# Changing a nanobody against bacterial ferredoxin

Target, a bacterial ferredoxin: MMKMPMSDDDFEIYPENVPGKYFVKNLCIDCQLCADIAPKNFACNEDEEYHYVIKQPENAEEEAQVIEALEYCPTESIDIFNDEIE

Starting nanobody, numbered sequentially along its chain: QVQLQESGGGLVQAGGSLRLSCAASGRLDDNPMMAWFRQTPGKEREFVAAIIMIDGRPLYADSVKGRLTISRGNAKNTVSLQMNVLKPDDTAVYYCAAKEPGRSYSYSYWGQGTQVTVSS

Predicted starting complex, target first:
């Protein structure tokens, strides 16, 4: 059973996130893994030291890379909007 | 069922060292990442360090860089946290966590925690 010891009911998302399925919450430690894994979809705000979604994935390759970035995010900052329609 | 068990906590003087260990029991296939978090009473859990299990690449919170070292243990799905030059601010319960690929991209498994107390 999944457990979430960090609060997820009082988070903010970074303002540069392009609207869409994926986003980065304000828990990022600027480790650069997401940009290494999915370089087309994440970018760095160097002044404030965090990453954000600059482009939502446009194809299966990008989608797989973004999913991998979520798996390796050490602070669980990258997340998916829950789409229950399907 | 996977369970994580931490060990190595205790009381230590400021400037001292401790080594925490965490081992998973049960089957944890393709574990991408294990991590340490810590928590003091009345505060939210704080990320400390994580390690990519396939290649050993460590990731650290800024507050612990240079003093704490995460590494993979000799057995599968084990990690340790070498804690050097400890400060009273490092006092906390330290939790081990592990990810599992699949439906959830969060840390799916958590230990019960081990107390680290650093006296001045």
């Amino acid at each position: 059973m999944m457990k979430m010891p960090m609060s997820d009911d009082d988070f903010e998302i970074y303002p540069e996130n392009v609207p869409g399925k994926y986003f980065v919450k304000n828990l990022c430690i600027d480790c650069q893994l997401c940009a290494d894994i999915a370089p087309k979809n994440f970018a760095c705000n160097e002044d404030e030291e965090y990453h954000y979604v600059i482009k939502q994935p446009e194809n299966a390759e990008e989608e797989a890379q973004v999913i991998e970035a979520l798996e390796y995010c050490p602070t669980e900052s990258i997340d998916i909007f829950n789409d229950e329609i399907e | 069922q996977v369970q994580l068990q931490e060990s190595g906590g205790g009381l230590v003087q400021a400037g001292g060292s401790l080594r925490l260990s965490c081992a998973a029991s049960g089957r944890l296939d393709d574990n991408p990442m294990m991590a340490w978090f810590r928590q003091t009473p009345g505060k939210e859990r704080e990320f400390v360090a994580a390690i990519i299990m396939i290649d050993g690449r460590p990731l650290y919170a800024d507050s612990v860089k240079g003093r704490l070292t995460i590494s993979r243990g000799n057995a599968k799905n084990t990690v340790s946290l070498q804690m050097n030059v400890l400060k009273p601010d490092d006092t906390a319960v330290y939790y081990c966590a592990a990810k599992e690929p699949g439906r959830s991209y969060s840390y799916s498994y958590w230990g019960q925690g081990t107390q680290v107390t650093v006296s001045s």

All structures and binding outcomes here are computed estimates, and none has been measured.

## Mutant 1

What happens to binding with p.Pro32Thr + p.Arg57Asn + p.Ser106Gly + p.Tyr107Ile?

Prediction: Binding falls sharply, and no reliable complex emerges. In the starting binder, CDR1 Pro32 rests on target Tyr72, CDR2 Arg57 forms a salt bridge with target Asp36, and CDR3 Tyr107 packs against and hydrogen-bonds to target Pro74 and Glu76. Binder Ser106 only grazes Glu76. Losing the charge, the ring or both could explain the fall.

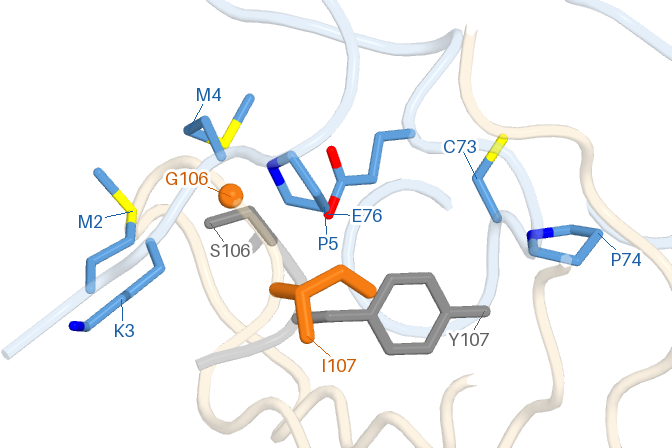
Changes p.Tyr107Ile + p.Ser106Gly overlaid on the earlier pose near target Pro74 and Glu76, with old side chains gray, new ones orange and target residues blue. Dashes in these pictures mark polar contacts in a single prediction; the text counts only contacts that most of the models share.

## Mutant 2

Is p.Ala50Thr + p.Arg57Lys + p.Ser104Phe + p.Tyr105Lys better, worse or the same as the working design?

Prediction: Much worse, with no dependable pose. Binder Ala50 skims target Pro74, Ser104 has no lasting contact, and Tyr105 lies against target Ile67, Leu70 and Ile80. Lysine keeps the charge at binder position 57 but may not reproduce arginine's pairing with target Asp36. The other changes could equally be responsible.

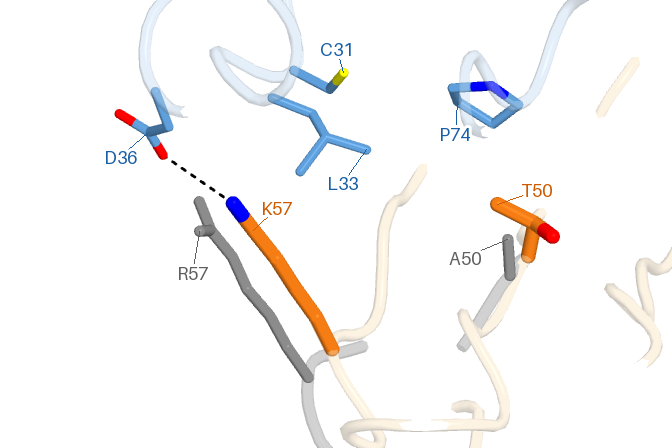
Changes p.Arg57Lys + p.Ala50Thr near target Asp36 and Pro74.

## Mutant 3

Is p.Pro32Ala + p.Lys99Arg + p.Tyr107Thr harmful or helpful to the complex?

Prediction: Very harmful, leaving the pose uncertain. In the binder's CDR3, Lys99 hydrogen-bonds to the backbone of target Glu71 and Cys73, where arginine's broader tip may fit poorly. The accompanying changes remove rings that pack against target Tyr72 and Pro74.

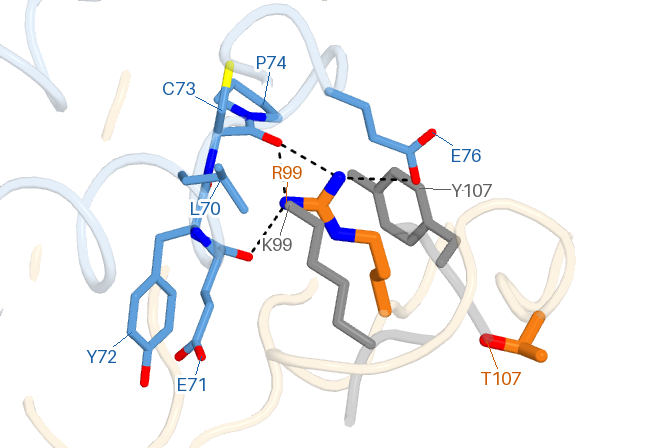
Changes p.Lys99Arg + p.Tyr107Thr near target Glu71, Cys73 and Pro74.

## Mutant 4

Would p.Leu59Asp + p.Ser104Val + p.Ser106Ala + p.Ser108Tyr leave binding unaffected?

Prediction: No, binding drops steeply, and the binder cannot be placed reliably. Its serines here make little or no contact, whereas CDR2 Leu59 sits against target Pro74. Putting a negative charge on this nonpolar spot of an acidic target is a plausible, untested cause.

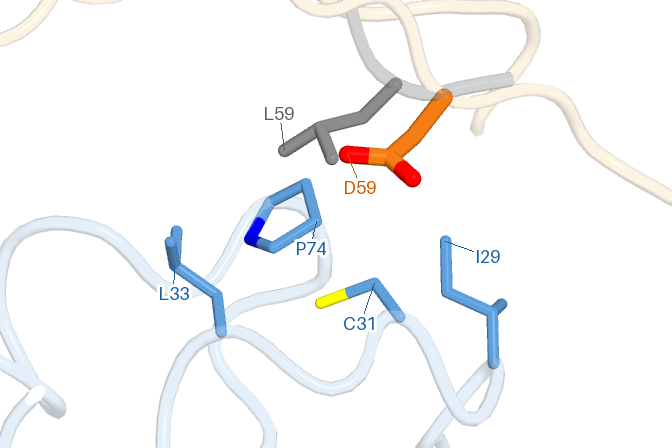
Change p.Leu59Asp near target Ile29, Cys31 and Pro74.

## Mutant 5

Does p.Leu59Ile + p.Ser104Lys + p.Tyr105Glu + p.Tyr107Leu bind better or worse than the working design?

Prediction: Far worse, without a trustworthy pose. Isoleucine keeps binder position 59 hydrophobic, and lysine replaces a serine with no stable contact. Likelier causes are glutamate at 105, facing an acidic target, and leucine at 107, which lacks the hydroxyl to bond with target Pro74's backbone.

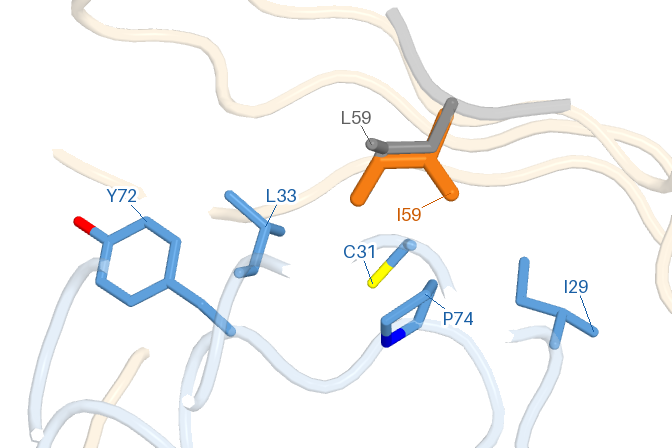
Change p.Leu59Ile overlaid on the earlier pose near target Cys31 and Pro74.

## Mutant 6

Would p.Pro32Thr + p.Leu59Ile + p.Tyr105Trp + p.Tyr107Asn be a gain or a loss?

Prediction: A large loss, with no convincing complex. Tryptophan adds bulk where binder Tyr105 meets target Leu70, while asparagine is probably too short to replace Tyr107 over target Pro74. The changes at binder positions 32 and 59 also alter packing residues, so the cause stays open.

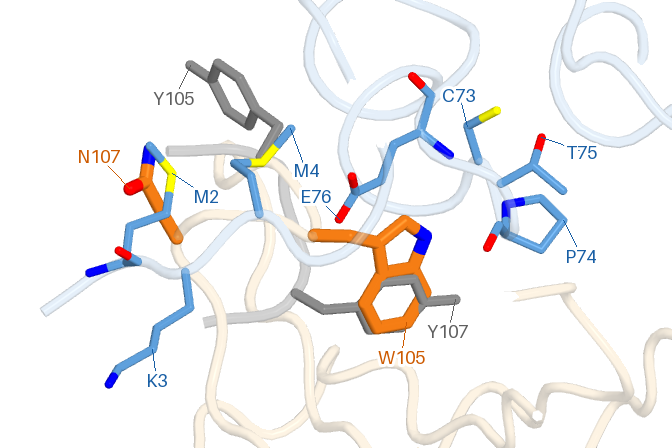
Changes p.Tyr105Trp + p.Tyr107Asn overlaid on the earlier pose near target Pro74 and Glu76.

## Mutant 7

How does binding respond to p.Pro101Arg + p.Tyr105Arg + p.Ser106Arg?

Prediction: Binding increases, and this becomes the working design. Binder Arg105 gives up tyrosine's contacts with target Ile67 and Ile80, keeps Leu70, and forms a salt bridge with Asp79. Binder Arg106 packs against target Glu76 and pairs with Asp8 and Asp79, despite nearby Lys25. Binder Arg101, like the proline, only brushes target Glu71. A more positive CDR3 probably suits this acidic surface, though no single arginine can take the credit.

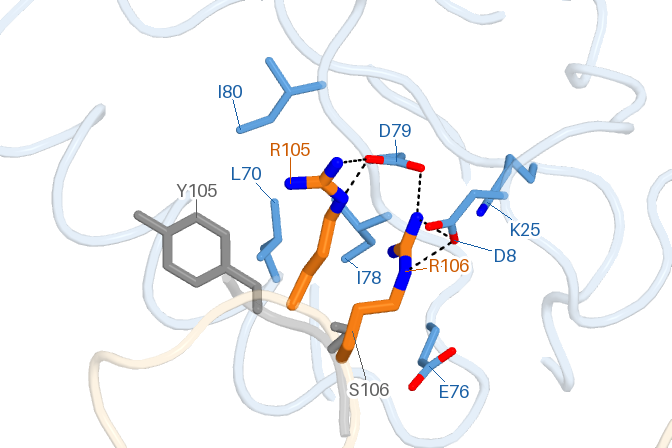
Changes p.Tyr105Arg + p.Ser106Arg near target Asp8, Leu70, Glu76 and Asp79.

## Mutant 8

Is p.Pro32Ala better, worse or the same for binding?

Prediction: Worse. Alanine loses the contact binder Pro32 makes with target Tyr72. New contacts elsewhere, including salt bridges from binder Arg101 and Arg105 to target Glu68 and Asp83, do not compensate. Proline may help through its packing or by stiffening CDR1.

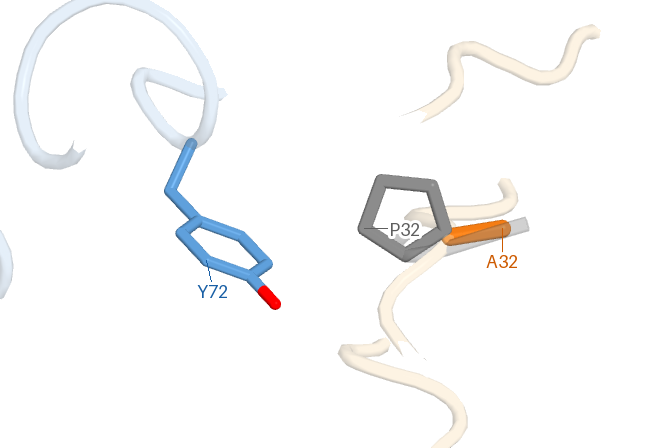
Change p.Pro32Ala beside target Tyr72.

## Mutant 9

Does p.Arg57Tyr + p.Gly102Leu + p.Tyr107Leu harm or help the complex?

Prediction: It does severe harm, and no clear pose remains. The binder loses the charge that pairs with target Asp36 and the ring that covers target Pro74. Leucine may also crowd the CDR3 loop where Gly102 passes close to target Glu71.

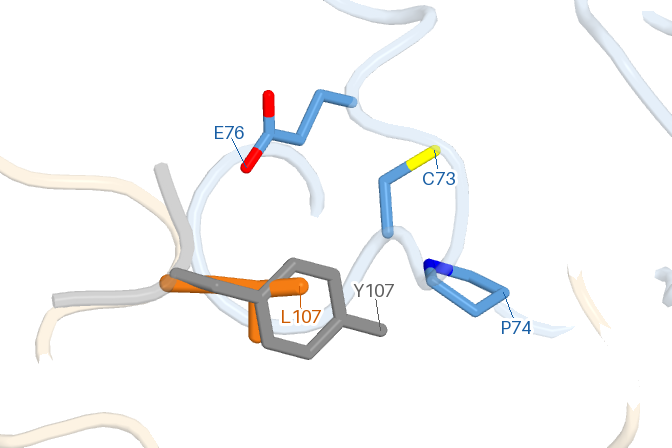
Change p.Tyr107Leu near target Cys73, Pro74 and Glu76.

## Mutant 10

Is it true that p.Ser104Gly leaves binding unaffected?

Prediction: No, binding rises, and the change joins the working design. Glycine, like serine, makes only glancing contact with target Leu70 and Glu71, so direct contacts do not explain the gain. Binder Arg101 now packs against target Tyr72. Binder Arg106 loses its bridge to target Asp79 and leaves Lys25, which binder Arg105 approaches. Glycine's flexibility may let CDR3 settle more comfortably.

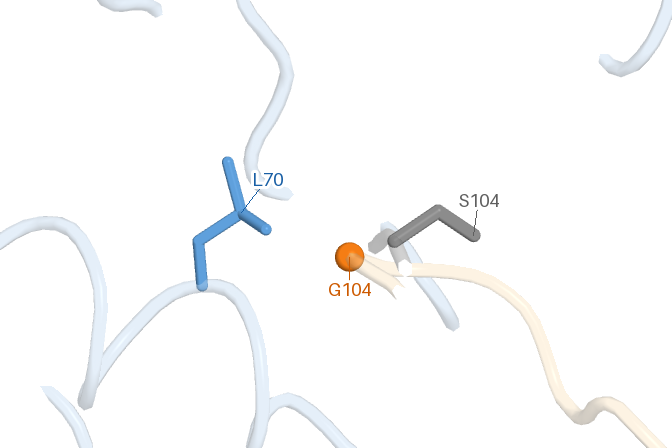
Change p.Ser104Gly beside target Leu70.

## Mutant 11

Would p.Met33Thr + p.Arg57Lys + p.Gly102Asn + p.Tyr107Asp bind better or worse?

Prediction: Much worse, with the pose unresolved. Threonine is probably too short to span target Tyr72 and Pro74 as CDR1 Met33 does, and binder Asp107 would bring a negative charge toward target Glu76. Also at risk are binder Arg57's bonds to target Asp36 and the Cys31 backbone, and binder Gly102's backbone bond to target Glu71.

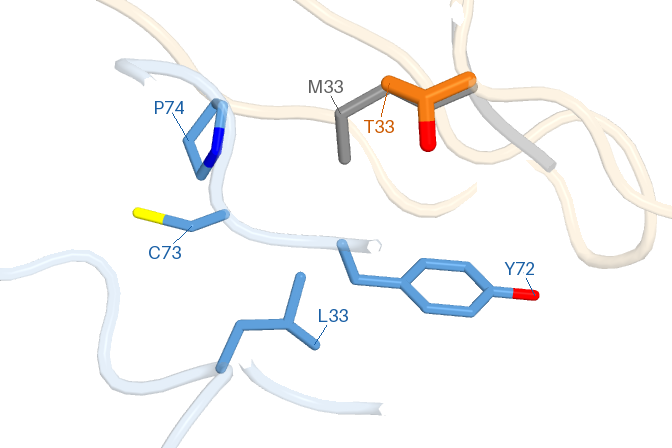
Change p.Met33Thr overlaid on the earlier pose near target Tyr72 and Pro74.

## Mutant 12

Is p.Pro32Lys + p.Glu100Arg + p.Tyr107Asn a gain or a loss?

Prediction: A heavy loss, with no credible pose. Binder Glu100 has no persistent target contact, while Pro32 and Tyr107 pack against target Tyr72 and Pro74, respectively. Extra positive charge apparently cannot offset disturbing these contacts.

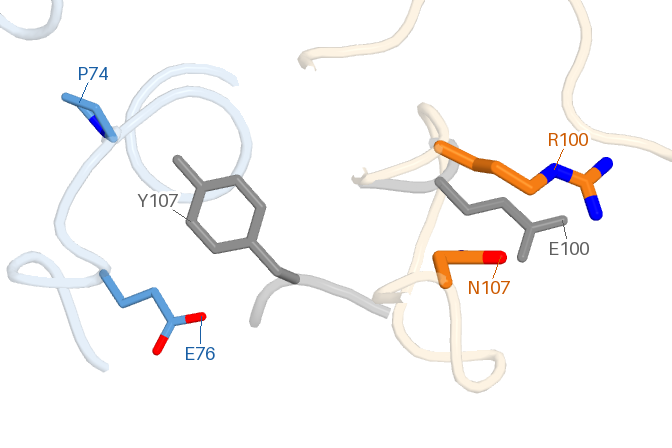
Changes p.Tyr107Asn + p.Glu100Arg overlaid on the earlier pose near target Pro74 and Glu76.

## Mutant 13

What does p.Ile52Val + p.Lys99Tyr + p.Gly104Ile + p.Arg106Tyr do to binding?

Prediction: Binding decreases greatly, and the binder's placement becomes uncertain. Valine shortens CDR2 Ile52, which touches target Leu33 and Tyr72. Tyrosines replace the binder's lysine at the target Glu71 and Cys73 backbone and its arginine against target Glu76, while isoleucine restricts the loop at 104. Any of these could contribute.

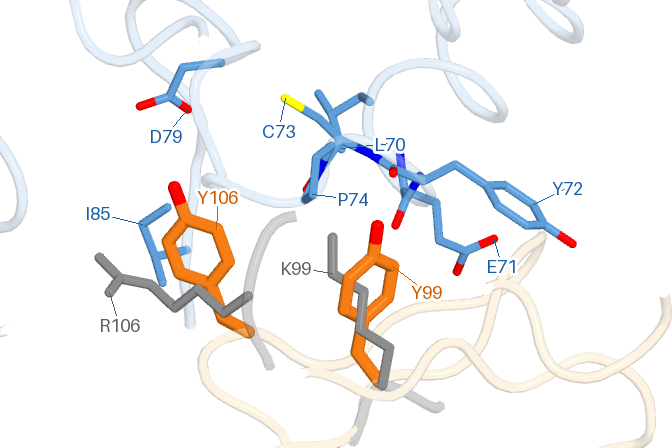
Changes p.Arg106Tyr + p.Lys99Tyr overlaid on the earlier pose near target Glu71, Cys73 and Asp79.

## Mutant 14

Compared with the working design, is p.Met33Tyr better, worse or the same?

Prediction: Far worse, as this change alone leaves no reliable complex. Binder Met33 fits against target Tyr72 and Pro74 with a slim, flexible side chain. A rigid ring with a polar tip probably cannot occupy the same space.

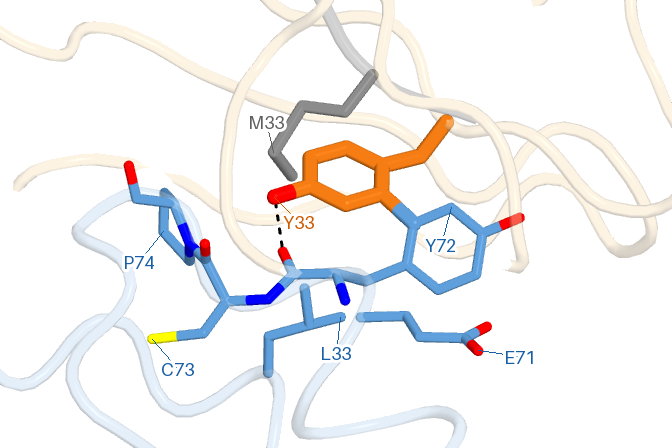
Change p.Met33Tyr near target Tyr72, Cys73 and Pro74.

## Mutant 15

Is p.Arg105Ala harmful or helpful?

Prediction: Neither. It is roughly neutral, and the working design keeps Arg105. Alanine still touches target Leu70 and Asp79, shedding both the Asp79 salt bridge and the unfavorable closeness to target Lys25. Binder Arg106 takes over both, which may explain the even result. Meanwhile, binder Lys99 gains a hydrogen bond to target Leu70's backbone, and Arg101 stops packing on target Tyr72.

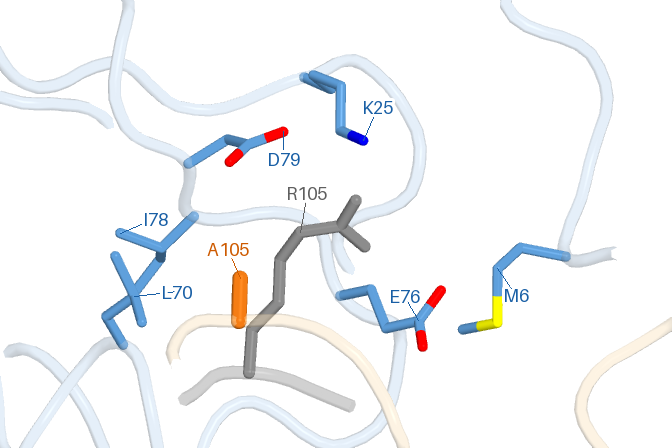
Change p.Arg105Ala near target Lys25, Leu70 and Asp79.

## Mutant 16

Would binding stay the same with p.Pro32Arg + p.Arg101Phe + p.Arg106Pro?

Prediction: No, it drops substantially. Binder Arg32 finds no lasting contact, and Pro106 scarcely reaches target Glu76. Binder Phe101 packs against target Glu71 and Tyr72 but cannot make arginine's hydrogen bond to Tyr72. Binder Asn31 gains a bond to that tyrosine, while Met33 loses contact with it. Poorer packing and a less positive CDR3 may both contribute.

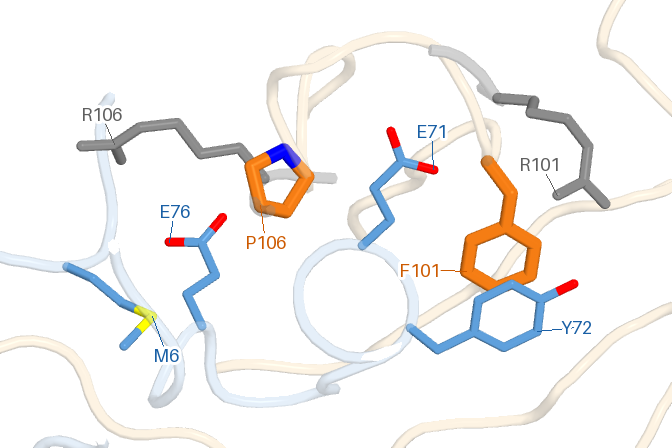
Changes p.Arg101Phe + p.Arg106Pro near target Glu71, Tyr72 and Glu76.

## Mutant 17

Does p.Asp30Ser + p.Asp55Gly + p.Pro58Thr + p.Leu59Ile bind better or worse than the working design?

Prediction: Better, and these changes are kept. Binder positions 30, 55 and 58 have no stable target contact before or after. Binder Ile59 keeps leucine's contact with target Cys31 but lets go of Pro74. Around target Tyr72, binder Asn31 gains hydrogen bonds and Lys99 gains packing, while Pro32's packing and Arg101's hydrogen bond disappear. Removing the aspartates may ease repulsion from the acidic target, but the changes are not tested separately.

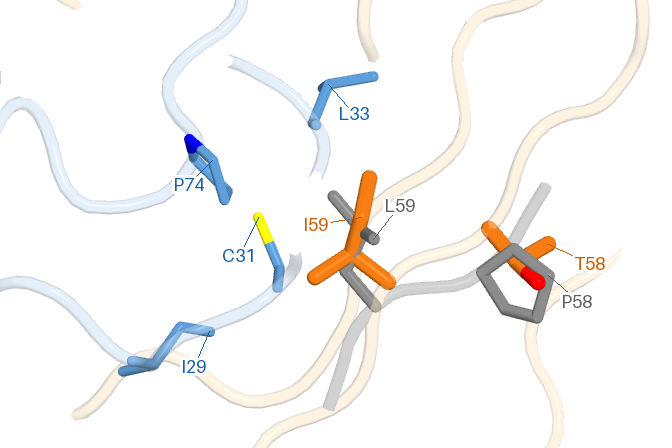
Changes p.Leu59Ile + p.Pro58Thr near target Cys31 and Pro74.

## What this target wants

The best design combines the changes of mutants 7, 10 and 17. It has a confidently modelled interface and is predicted to bind far better than the starting nanobody.

Final sequence: QVQLQESGGGLVQAGGSLRLSCAASGRLDSNPMMAWFRQTPGKEREFVAAIIMIGGRTIYADSVKGRLTISRGNAKNTVSLQMNVLKPDDTAVYYCAAKERGRGRRYSYWGQGTQVTVSS

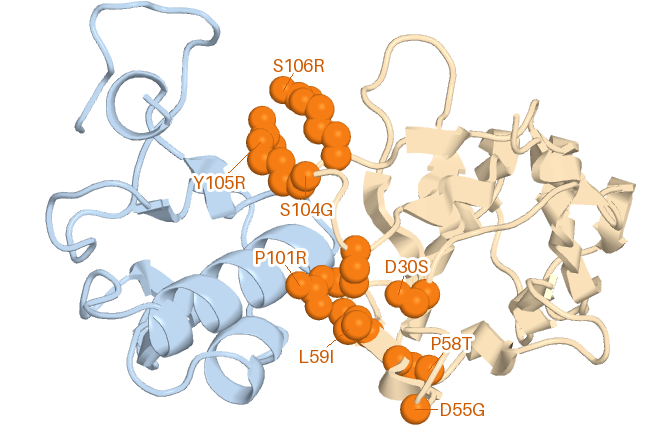
The final complex, with the target pale blue, the binder pale orange and side chains that differ from the start as orange spheres.

The predictions favor close hydrophobic packing around target Tyr72 and Pro74. On the binder, slim Met33 touches both, framework Phe47 covers target Ile29, Pro74 and Thr75, Ile52 meets target Leu33 and Tyr72, and Ile59 meets target Cys31. Binder Tyr107 offers both a ring and a hydroxyl to target Pro74. Every mutant replacing it fares far worse, although each carries other changes too.

They also favor well-placed hydrogen-bond donors and positive charge. Binder Asn31 bonds to target Tyr72, and Lys99 to the backbone of target Glu71 and Cys73. Binder Arg57 pairs with target Asp36, Arg101 with target Glu68 and Glu71, and Arg105 with target Asp79, while Arg106 lies against target Glu76. Position 105 tolerates alanine, perhaps because Arg106 can substitute. The binder's glycines at 102 and 104 bond through their backbones to target Glu71, and glycine outperforms serine at 104.

The clearest changes to avoid in the binder are tyrosine at 33 and alanine in place of Pro32, each predicted to weaken binding by itself. On the less direct evidence of combined changes, the predictions also disfavor replacing Arg57, Lys99 or Tyr107, adding bulk at 102 or 104, and placing acidic side chains at the interface.